# Designing a minibinder against an antitoxin Panacea domain

Our target is the antitoxin SocA-like Panacea domain-containing protein.

Here is its sequence: MTTELSIQDVADWFIDNGNDITPKKLQKMLYYAYAWALVFFNDDQKDLRTKLFDENFEAWVHGPVNRKIYAEYRDYGYGVINPESKSDAEVISDDVLDLLKQINEIYGPYNGNELERLTHSESPWINARGDAKPLDSSTNKLSDEDMFDFYGKKLIA

And here is our starting binder: TIRELYREFMRVLRIVESGNGTPEDYALNERLWPMLKRAILSPEDIAIVKSKNAAGSDDDDSDSSFFLHP

Here is the predicted structure of the unmutated complex.
């Protein structure tokens, strides 16, 4: 039984366990962890009870971004965030830990720009952009239902 | 279901990682893990990730080219 998990708890895990975690890469890793958690931990798009954390991602020019994490790490710019051994394994359930390890294995080899390109091709970000041109700013929220639908269909194909 | 498939992958992976797996468990892991990885990040996705499109024509494909902003 997991306790309340924050986006910072997951961020700390990726910073401590991931490769070359810059602010942009951190955002994409958090996004993919959140999105796949919707798929793996729920059965019904209309009843998404289990979420990795209670946060939103916004459809920024450079892909999905959470504002709290942006504010926390903005001073690093494009630099690698220093691991500080802040991750607490007792906060993270075995099921969540399995997910984070898989996300890190699969997406971790790529940098933030590479992952940004991937998010630009996927409907959850595209749909949240609405009428925004590629360089227009936008803070529209990505839809949990869109994430569940898009990523869930990848497993069926 | 998707959840059932994922649970089967995780069950096999945990057994293999624990070192307590049977030869059948290890053989199953060798088949299932590549399937899950490919479903999550397909060859088409990898082509996108590694692309050198017009927006990224400089020699350095680092994060320094695209600061986060709304």
């Amino acid at each position: 039984m997991t306790t309340e998990l924050s986006i910072q708890d997951v961020a700390d895990w990726f910073i401590d366990n991931g490769n070359d975690i810059t602010p942009k890469k951190l955002q994409k890793m958090l996004y993919y962890a959140y999105a796949w958690a919707l798929v793996f931990f729920n059965d019904d798009q209309k009843d998404l009870r289990t979420k990795l954390f209670d946060e939103n991602f916004e459809a920024w020019v450079h892909g999905p971004v959470n504002r709290k994490i942006y504010a926390e790490y903005r001073d690093y710019g494009y630099g690698v965030i220093n691991p500080e051994s802040k991750s607490d394994a007792e906060v993270i359930s075995d099921d969540v830990l399995d997910l984070l390890k898989q996300i890190n294995e699969i997406y971790g080899p790529y940098n933030g720009n590479e992952l940004e390109r991937l998010t630009h091709s996927e409907s959850p970000w595209i749909n949240a952009r609405g009428d925004a041109k590629p360089l227009d700013s936008s803070t529209n929220k990505l839809s949990d239902e869109d994430m569940f639908d898009f990523y869930g269909k990848k497993l069926i194909a | 279901t998707i959840r059932e498939l994922y649970r089967e992958f995780m069950r096999v992976l945990r057994i293999v990682e624990s070192g307590n797996g049977t030869p059948e468990d290890y053989a199953l892991n060798e088949r299932l893990w590549p399937m899950l990885k490919r479903a999550i990040l397909s060859p088409e996705d990898i082509a996108i990730v590694k692309s050198k499109n017009a927006a990224g024509s400089d020699d350095d494909d680092s994060d320094s080219s695209f600061f986060l902003h709304p």

Every structure and binding outcome we discuss is computed rather than measured.

## Trial 1: R3A/M10V/L13V

For the R3A/M10V/L13V variant, we'd expect binding on par with the starting design, which remains our baseline. In the binder's first helix, Ala3 gives up arginine's salt bridge to target Asp43 and most of its packing around Phe40. Our Val10 keeps target Asp98, but neither new valine reaches target Gln102. New contacts elsewhere, including our Leu36 against target Phe40, may compensate.

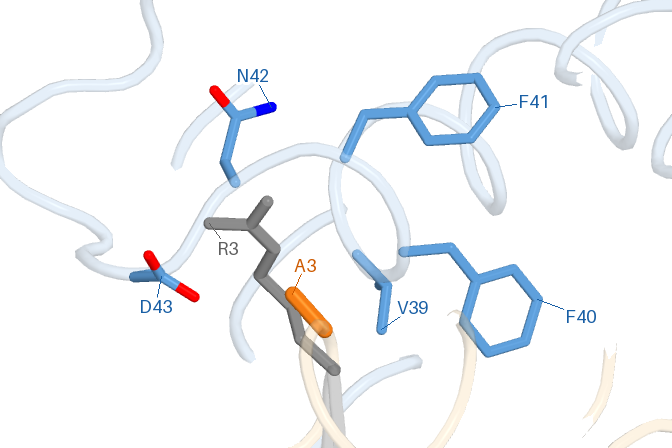
Here is R3A, with the old side chain gray, the new one orange, and target residues Val39 through Asp43 blue. The close-ups each come from a single predicted structure, whose polar contacts are dashed; the text counts only contacts that most of the models share.

## Trial 2: D63S/F66W/F67Y

In this model, D63S/F66W/F67Y appears to leave the binder no better or worse at binding, so the baseline stays. We are now in the binder's tail. Ser63 only grazes target Lys24, where aspartate packed, and Trp66 inherits phenylalanine's contact with target His62. Our Tyr67 finds target Tyr70, while our Leu68 loses target Trp60.

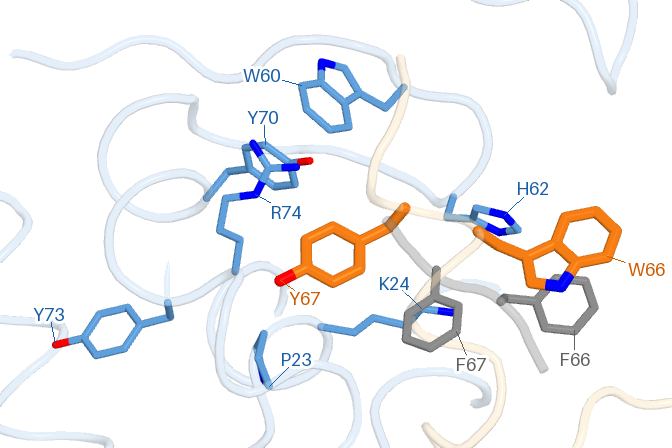
F66W and F67Y appear with target residues including Lys24, Trp60, His62 and Tyr70.

## Trial 3: W33G/L68Q

When W33G/L68Q is introduced, predicted binding holds steady, and we keep the baseline. In our second helix, Gly33 surrenders all of tryptophan's packing against target Gln102, Glu105 and Ile106. In our tail, Gln68 keeps target Trp60 but loses Tyr70. The contacts don't explain why removing so much is tolerated.

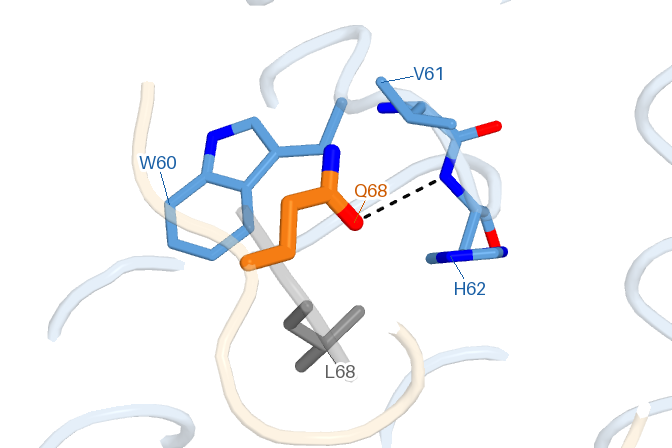
L68Q is drawn beside target Trp60, Val61 and His62, with the old binder laid onto the new pose.

## Trial 4: D63S/F67Y/H69R

Against the baseline, D63S/F67Y/H69R is predicted to leave binding about the same, and we set it aside. Our Ser63 lets go of target Lys24, while Tyr67 settles against target Tyr78. Our Arg69, replacing a loosely engaged histidine, hydrogen-bonds to the target backbone at Val61 and Leu135. So extra contacts need not bring an advantage.

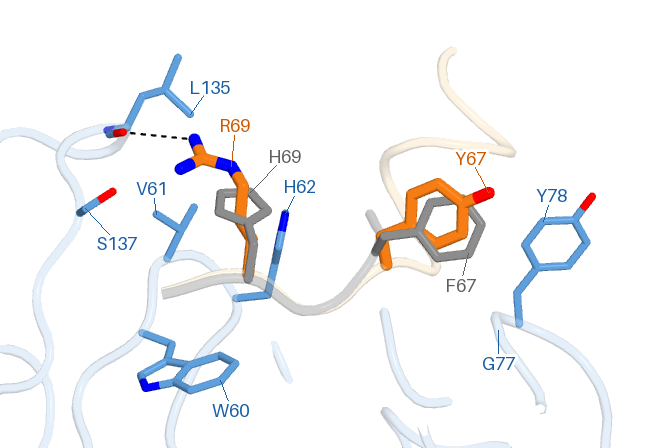
We see F67Y and H69R with target residues including Val61, Tyr78 and Leu135.

## Trial 5: K50L/D63S/F67Y

For K50L/D63S/F67Y, we'd expect binding much like that of the baseline, which stands. Lys50, in our third helix, lies against target Tyr110 and pairs with Glu114; uncharged leucine only skims them. In our tail, Ser63 disengages and Tyr67 meets target Gly77. The lost salt bridge seems dispensable here.

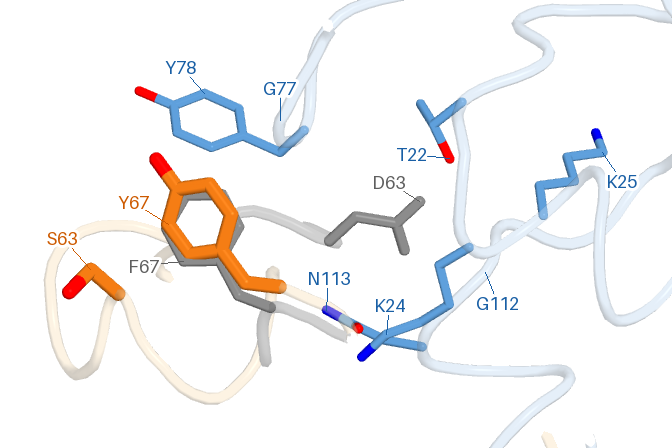
D63S and F67Y are shown with target residues including Lys24, Gly77 and Tyr78.

## Trial 6: L13K/R14S/D45A

In this model, L13K/R14S/D45A appears to make the binder far better at binding, and it becomes the baseline. On our first helix, Leu13 hardly reached the target, whereas Lys13 forms a salt bridge with target Asp98. Ser14 drops arginine's bridges to target Asp95 and Asp98. On our third helix, Ala45 loses a bridge to target Lys154 and most contact with Leu118, but also removes a negative charge near target Glu122.

Meanwhile, our Ile2, Arg3 and Arg7 gain contacts with target Trp36, Phe148 and the Phe40 backbone, respectively. Perhaps moving the positive charge seats the first helix better, although this trial cannot separate the three substitutions.

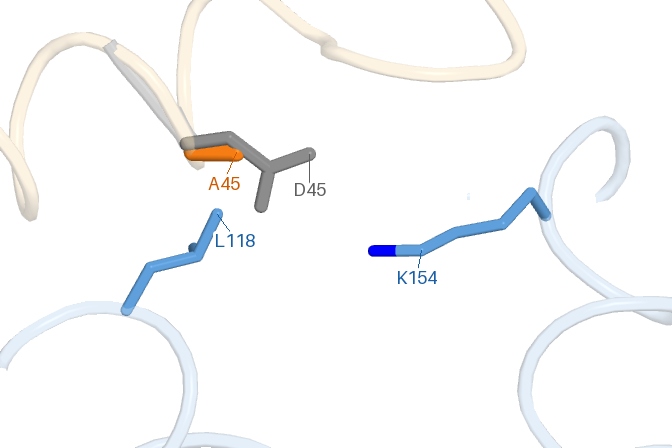
Here is D45A beside target Leu118 and Lys154.

## Trial 7: K13L/Y26E/E44R

When K13L/Y26E/E44R enters this new baseline, predicted binding declines sharply, so we discard the variant. Our Leu13 cannot pair with target Asp98, and our Arg7 loses its hydrogen bonds to the target backbone. Binder positions 26 and 44 have no lasting contact before or after. That points toward Lys13, though the other charge changes could act indirectly.

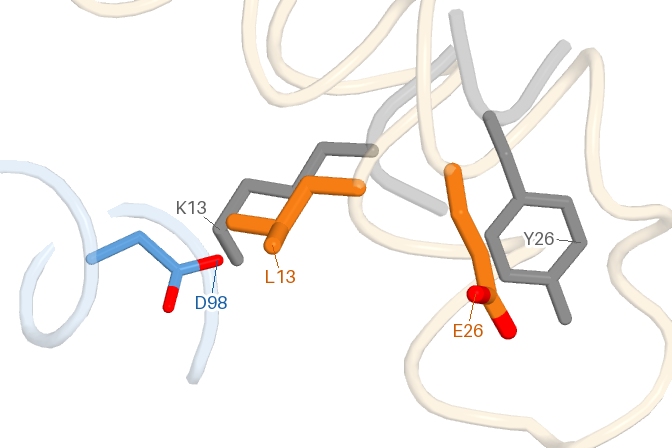
K13L and Y26E are drawn with target Asp98.

## Trial 8: R3M/W33K

Against the baseline, R3M/W33K is predicted to give a much poorer binder, and it is dropped. Our Met3 still lies against target Val39 and Phe148, but cannot donate arginine's hydrogen bonds to the backbone of target Val39 and Asn42. Our Lys33 trades broad aromatic packing for a salt bridge to target Glu105, while our Lys37 loses its own bridge to that residue.

Either substitution could be responsible. Remember that both positions tolerated truncation in the starting design, so the cost may depend on the replacement or its surroundings.

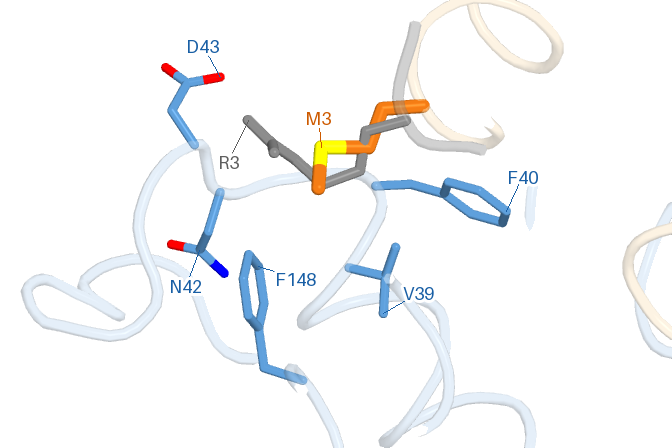
R3M appears with target residues including Val39, Asn42 and Phe148.

## Trial 9: L5V/P70T

For L5V/P70T, we'd expect weaker binding, so the baseline stays. Our Val5 gains a contact with target Ile156 that leucine lacked. At the other end, our Pro70 rests on target Trp60 and shares a backbone hydrogen bond with Val61; threonine loses the bond and only brushes the ring. Proline's rigidity may help settle the tail, but its effect isn't isolated.

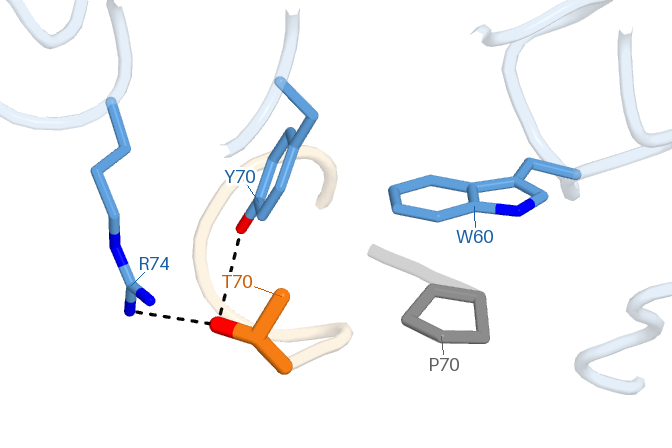
P70T is shown near target Trp60, Tyr70 and Arg74, with the old binder overlaid on the new pose.

## Trial 10: R3L/V49E

In this model, R3L/V49E appears to leave the binder far worse at binding, and neither substitution is kept. Our Leu3 meets target Phe40 but lacks arginine's hydrogen bonds. Our Val49 nestles among target Tyr110, Glu114 and Leu118, of which glutamate retains only Tyr110. An acid plausibly suits this partly hydrophobic, already acidic patch poorly, though either change may contribute.

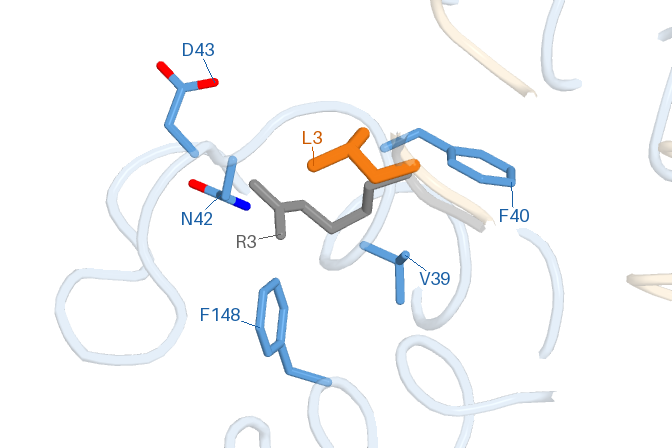
We see R3L among target Val39, Phe40, Asn42, Asp43 and Phe148.

## Trial 11: A45D/A54G

When A45D/A54G is introduced, predicted binding improves, and both substitutions join the baseline. Our restored Asp45 again packs against target Leu118 and pairs with Lys154, despite the nearby target Glu122. Our Leu41 also regains target Tyr107. Binder position 54, in a loop, stays clear of the target either way.

The salt bridge is a tempting explanation, but glycine's flexibility could matter too. The result also suggests that D45A was not the source of the gain in trial 6.

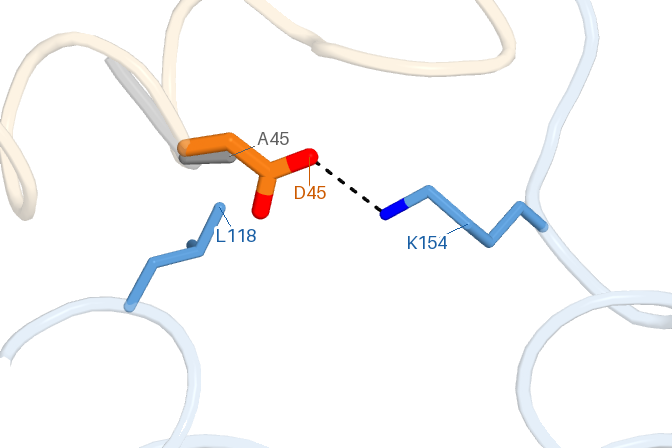
A45D is drawn with target Leu118 and Lys154.

## Trial 12: S14R/D63S

Against this baseline, S14R/D63S is predicted to leave binding essentially unchanged, so we don't carry it forward. Our Arg14 recovers its salt bridges to target Asp95 and Asp98, while binder position 63 has no stable partner in either form. With our Lys13 already on that acidic patch, another positive charge may have little to add.

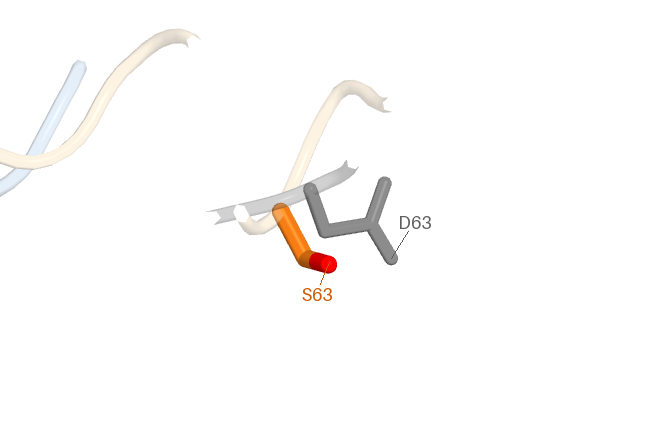
Here is D63S, with no target residue near enough to draw.

## Trial 13: Y6F/F9W/L41M

For Y6F/F9W/L41M, we'd expect much weaker binding, and the baseline stands. Our Phe6 keeps target Phe40 and adds Phe41 and Gln102. Our Trp9, like the phenylalanine before it, just grazes target Gln102. In the loop after our second helix, Met41 keeps target Ile106, Tyr107 and Tyr110 and adds Leu118. These contacts don't account for the loss, and we cannot assign it to one substitution.

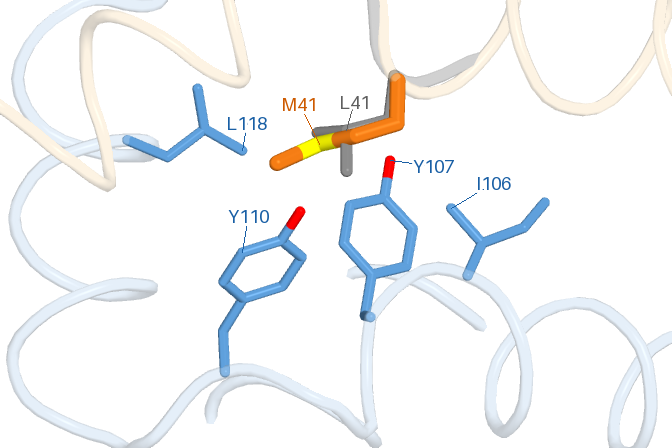
L41M appears among target Ile106, Tyr107, Tyr110 and Leu118.

## Trial 14: S14R/F66W

In this model, S14R/F66W appears neither to help nor to hurt binding, so we keep the baseline. Our Arg14 again pairs with target Asp95 and Asp98. In our tail, the larger ring at position 66 leaves target Tyr78 for Pro23, Lys24 and His62, suggesting that the tail has several comparable resting places.

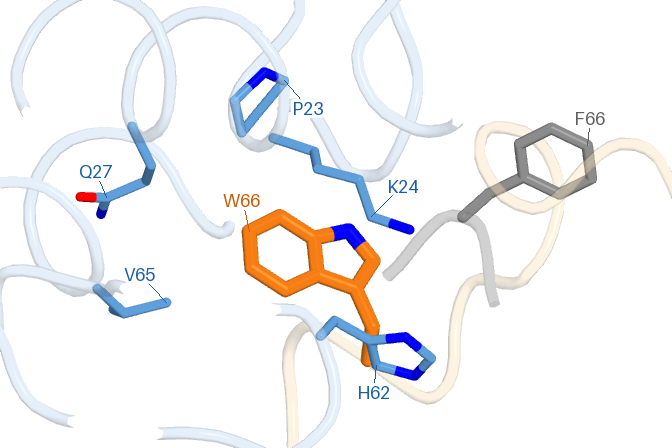
F66W is shown with target residues including Pro23, Lys24 and His62, the old binder superimposed on the new pose.

## Trial 15: S14R/F67Y

When S14R/F67Y is introduced, predicted binding stays level, and the baseline is unchanged. Our Arg14 makes the same salt bridges as before. Our Tyr67 lies against target Lys24, His62 and Tyr78, where phenylalanine only skimmed the latter two. Once again, closer tail packing brings no evident benefit.

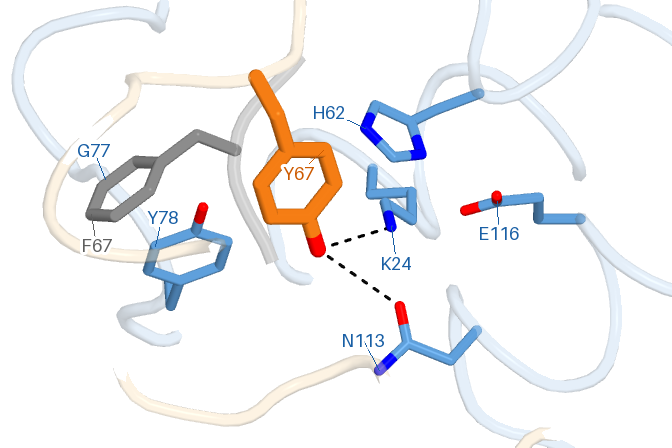
We see F67Y with target residues including Lys24, His62 and Tyr78.

## Trial 16: K13L/S14R/F67Y

Against the baseline, K13L/S14R/F67Y is predicted to give a far poorer binder, and we discard it. It differs from the previous variant only by K13L, so here we can isolate a substitution. Our Leu13 loses the salt bridge to target Asp98, and our Arg14 does not compensate, despite pairing with both target Asp95 and Asp98. Our Tyr67 makes only glancing contact.

Notice that our Ile2 also loses target Trp36, and our Arg3 loses target Val39. As in trial 7, removing Lys13 accompanies loosening near the start of the helix, so I infer that this lysine helps position the whole helix.

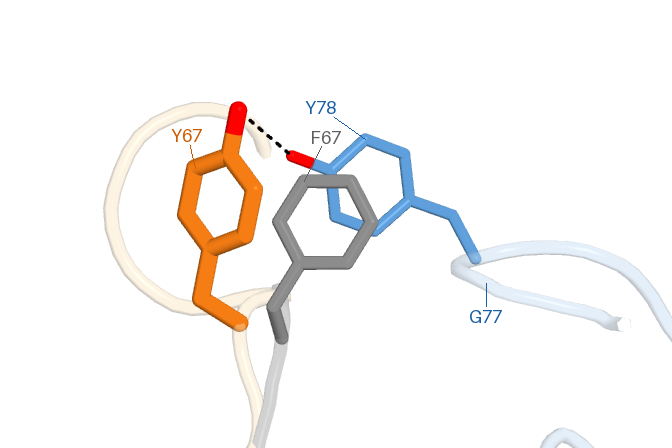
F67Y is drawn beside target Gly77 and Tyr78.

## Trial 17: A55S/F67Y

For A55S/F67Y, we'd expect binding on par with the baseline, which we retain. Our Ser55 loses alanine's faint contact with target Arg117, and our Tyr67 loses phenylalanine's light touch on target His62 and Tyr78. These loop contacts probably contribute little to begin with.

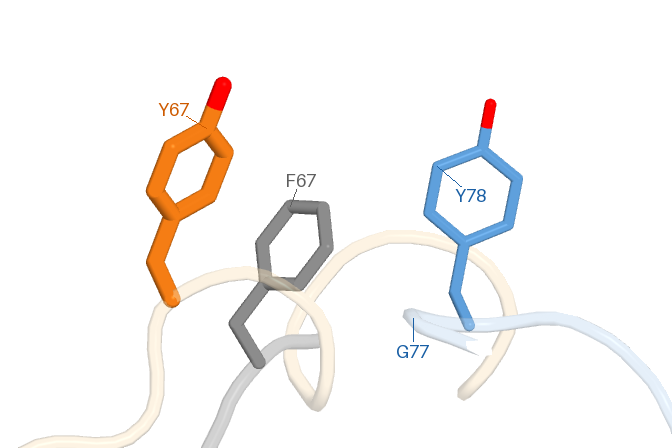
Here is F67Y with target Gly77 and Tyr78.

## What this target wants from a binder

The best design overall comes from trial 11. It carries L13K/R14S/A54G relative to the start and is predicted to bind far better, with a confidently modelled interface.

Its sequence is: TIRELYREFMRVKSIVESGNGTPEDYALNERLWPMLKRAILSPEDIAIVKSKNGAGSDDDDSDSSFFLHP

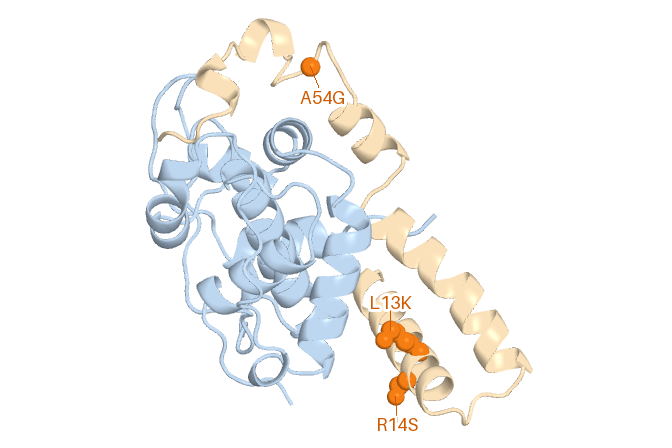
The whole complex shows the target in pale blue and the binder in pale orange, with side chains that differ from the start as orange spheres.

Most clearly, the predictions favor lysine at binder position 13, facing target Asp98. Arginine next door is no replacement. Along that helix, they favor keeping Arg3 and Arg7, which hydrogen-bond to the target backbone and pair with its Asp43, together with Ile2 against target Trp36 and Tyr6 against target Phe40.

In the middle of the modelled interface, the binder's hydrophobic Trp33, Ile40 and Leu41 gather around target Ile106, and its Lys37 pairs with target Glu105. On the third helix, the favored design has an acid at position 45 facing target Lys154, and nonpolar Ile48 and Val49 against target Leu118. These preferences are less certain, because they rest on contacts or on combined substitutions.

The predictions argue against leucine at binder position 13, and against the combinations R3M/W33K, R3L/V49E, Y6F/F9W/L41M and L5V/P70T. They favor leaving the terminal proline against target Trp60, and show no reward for the other tail changes we have seen, even those that add contacts.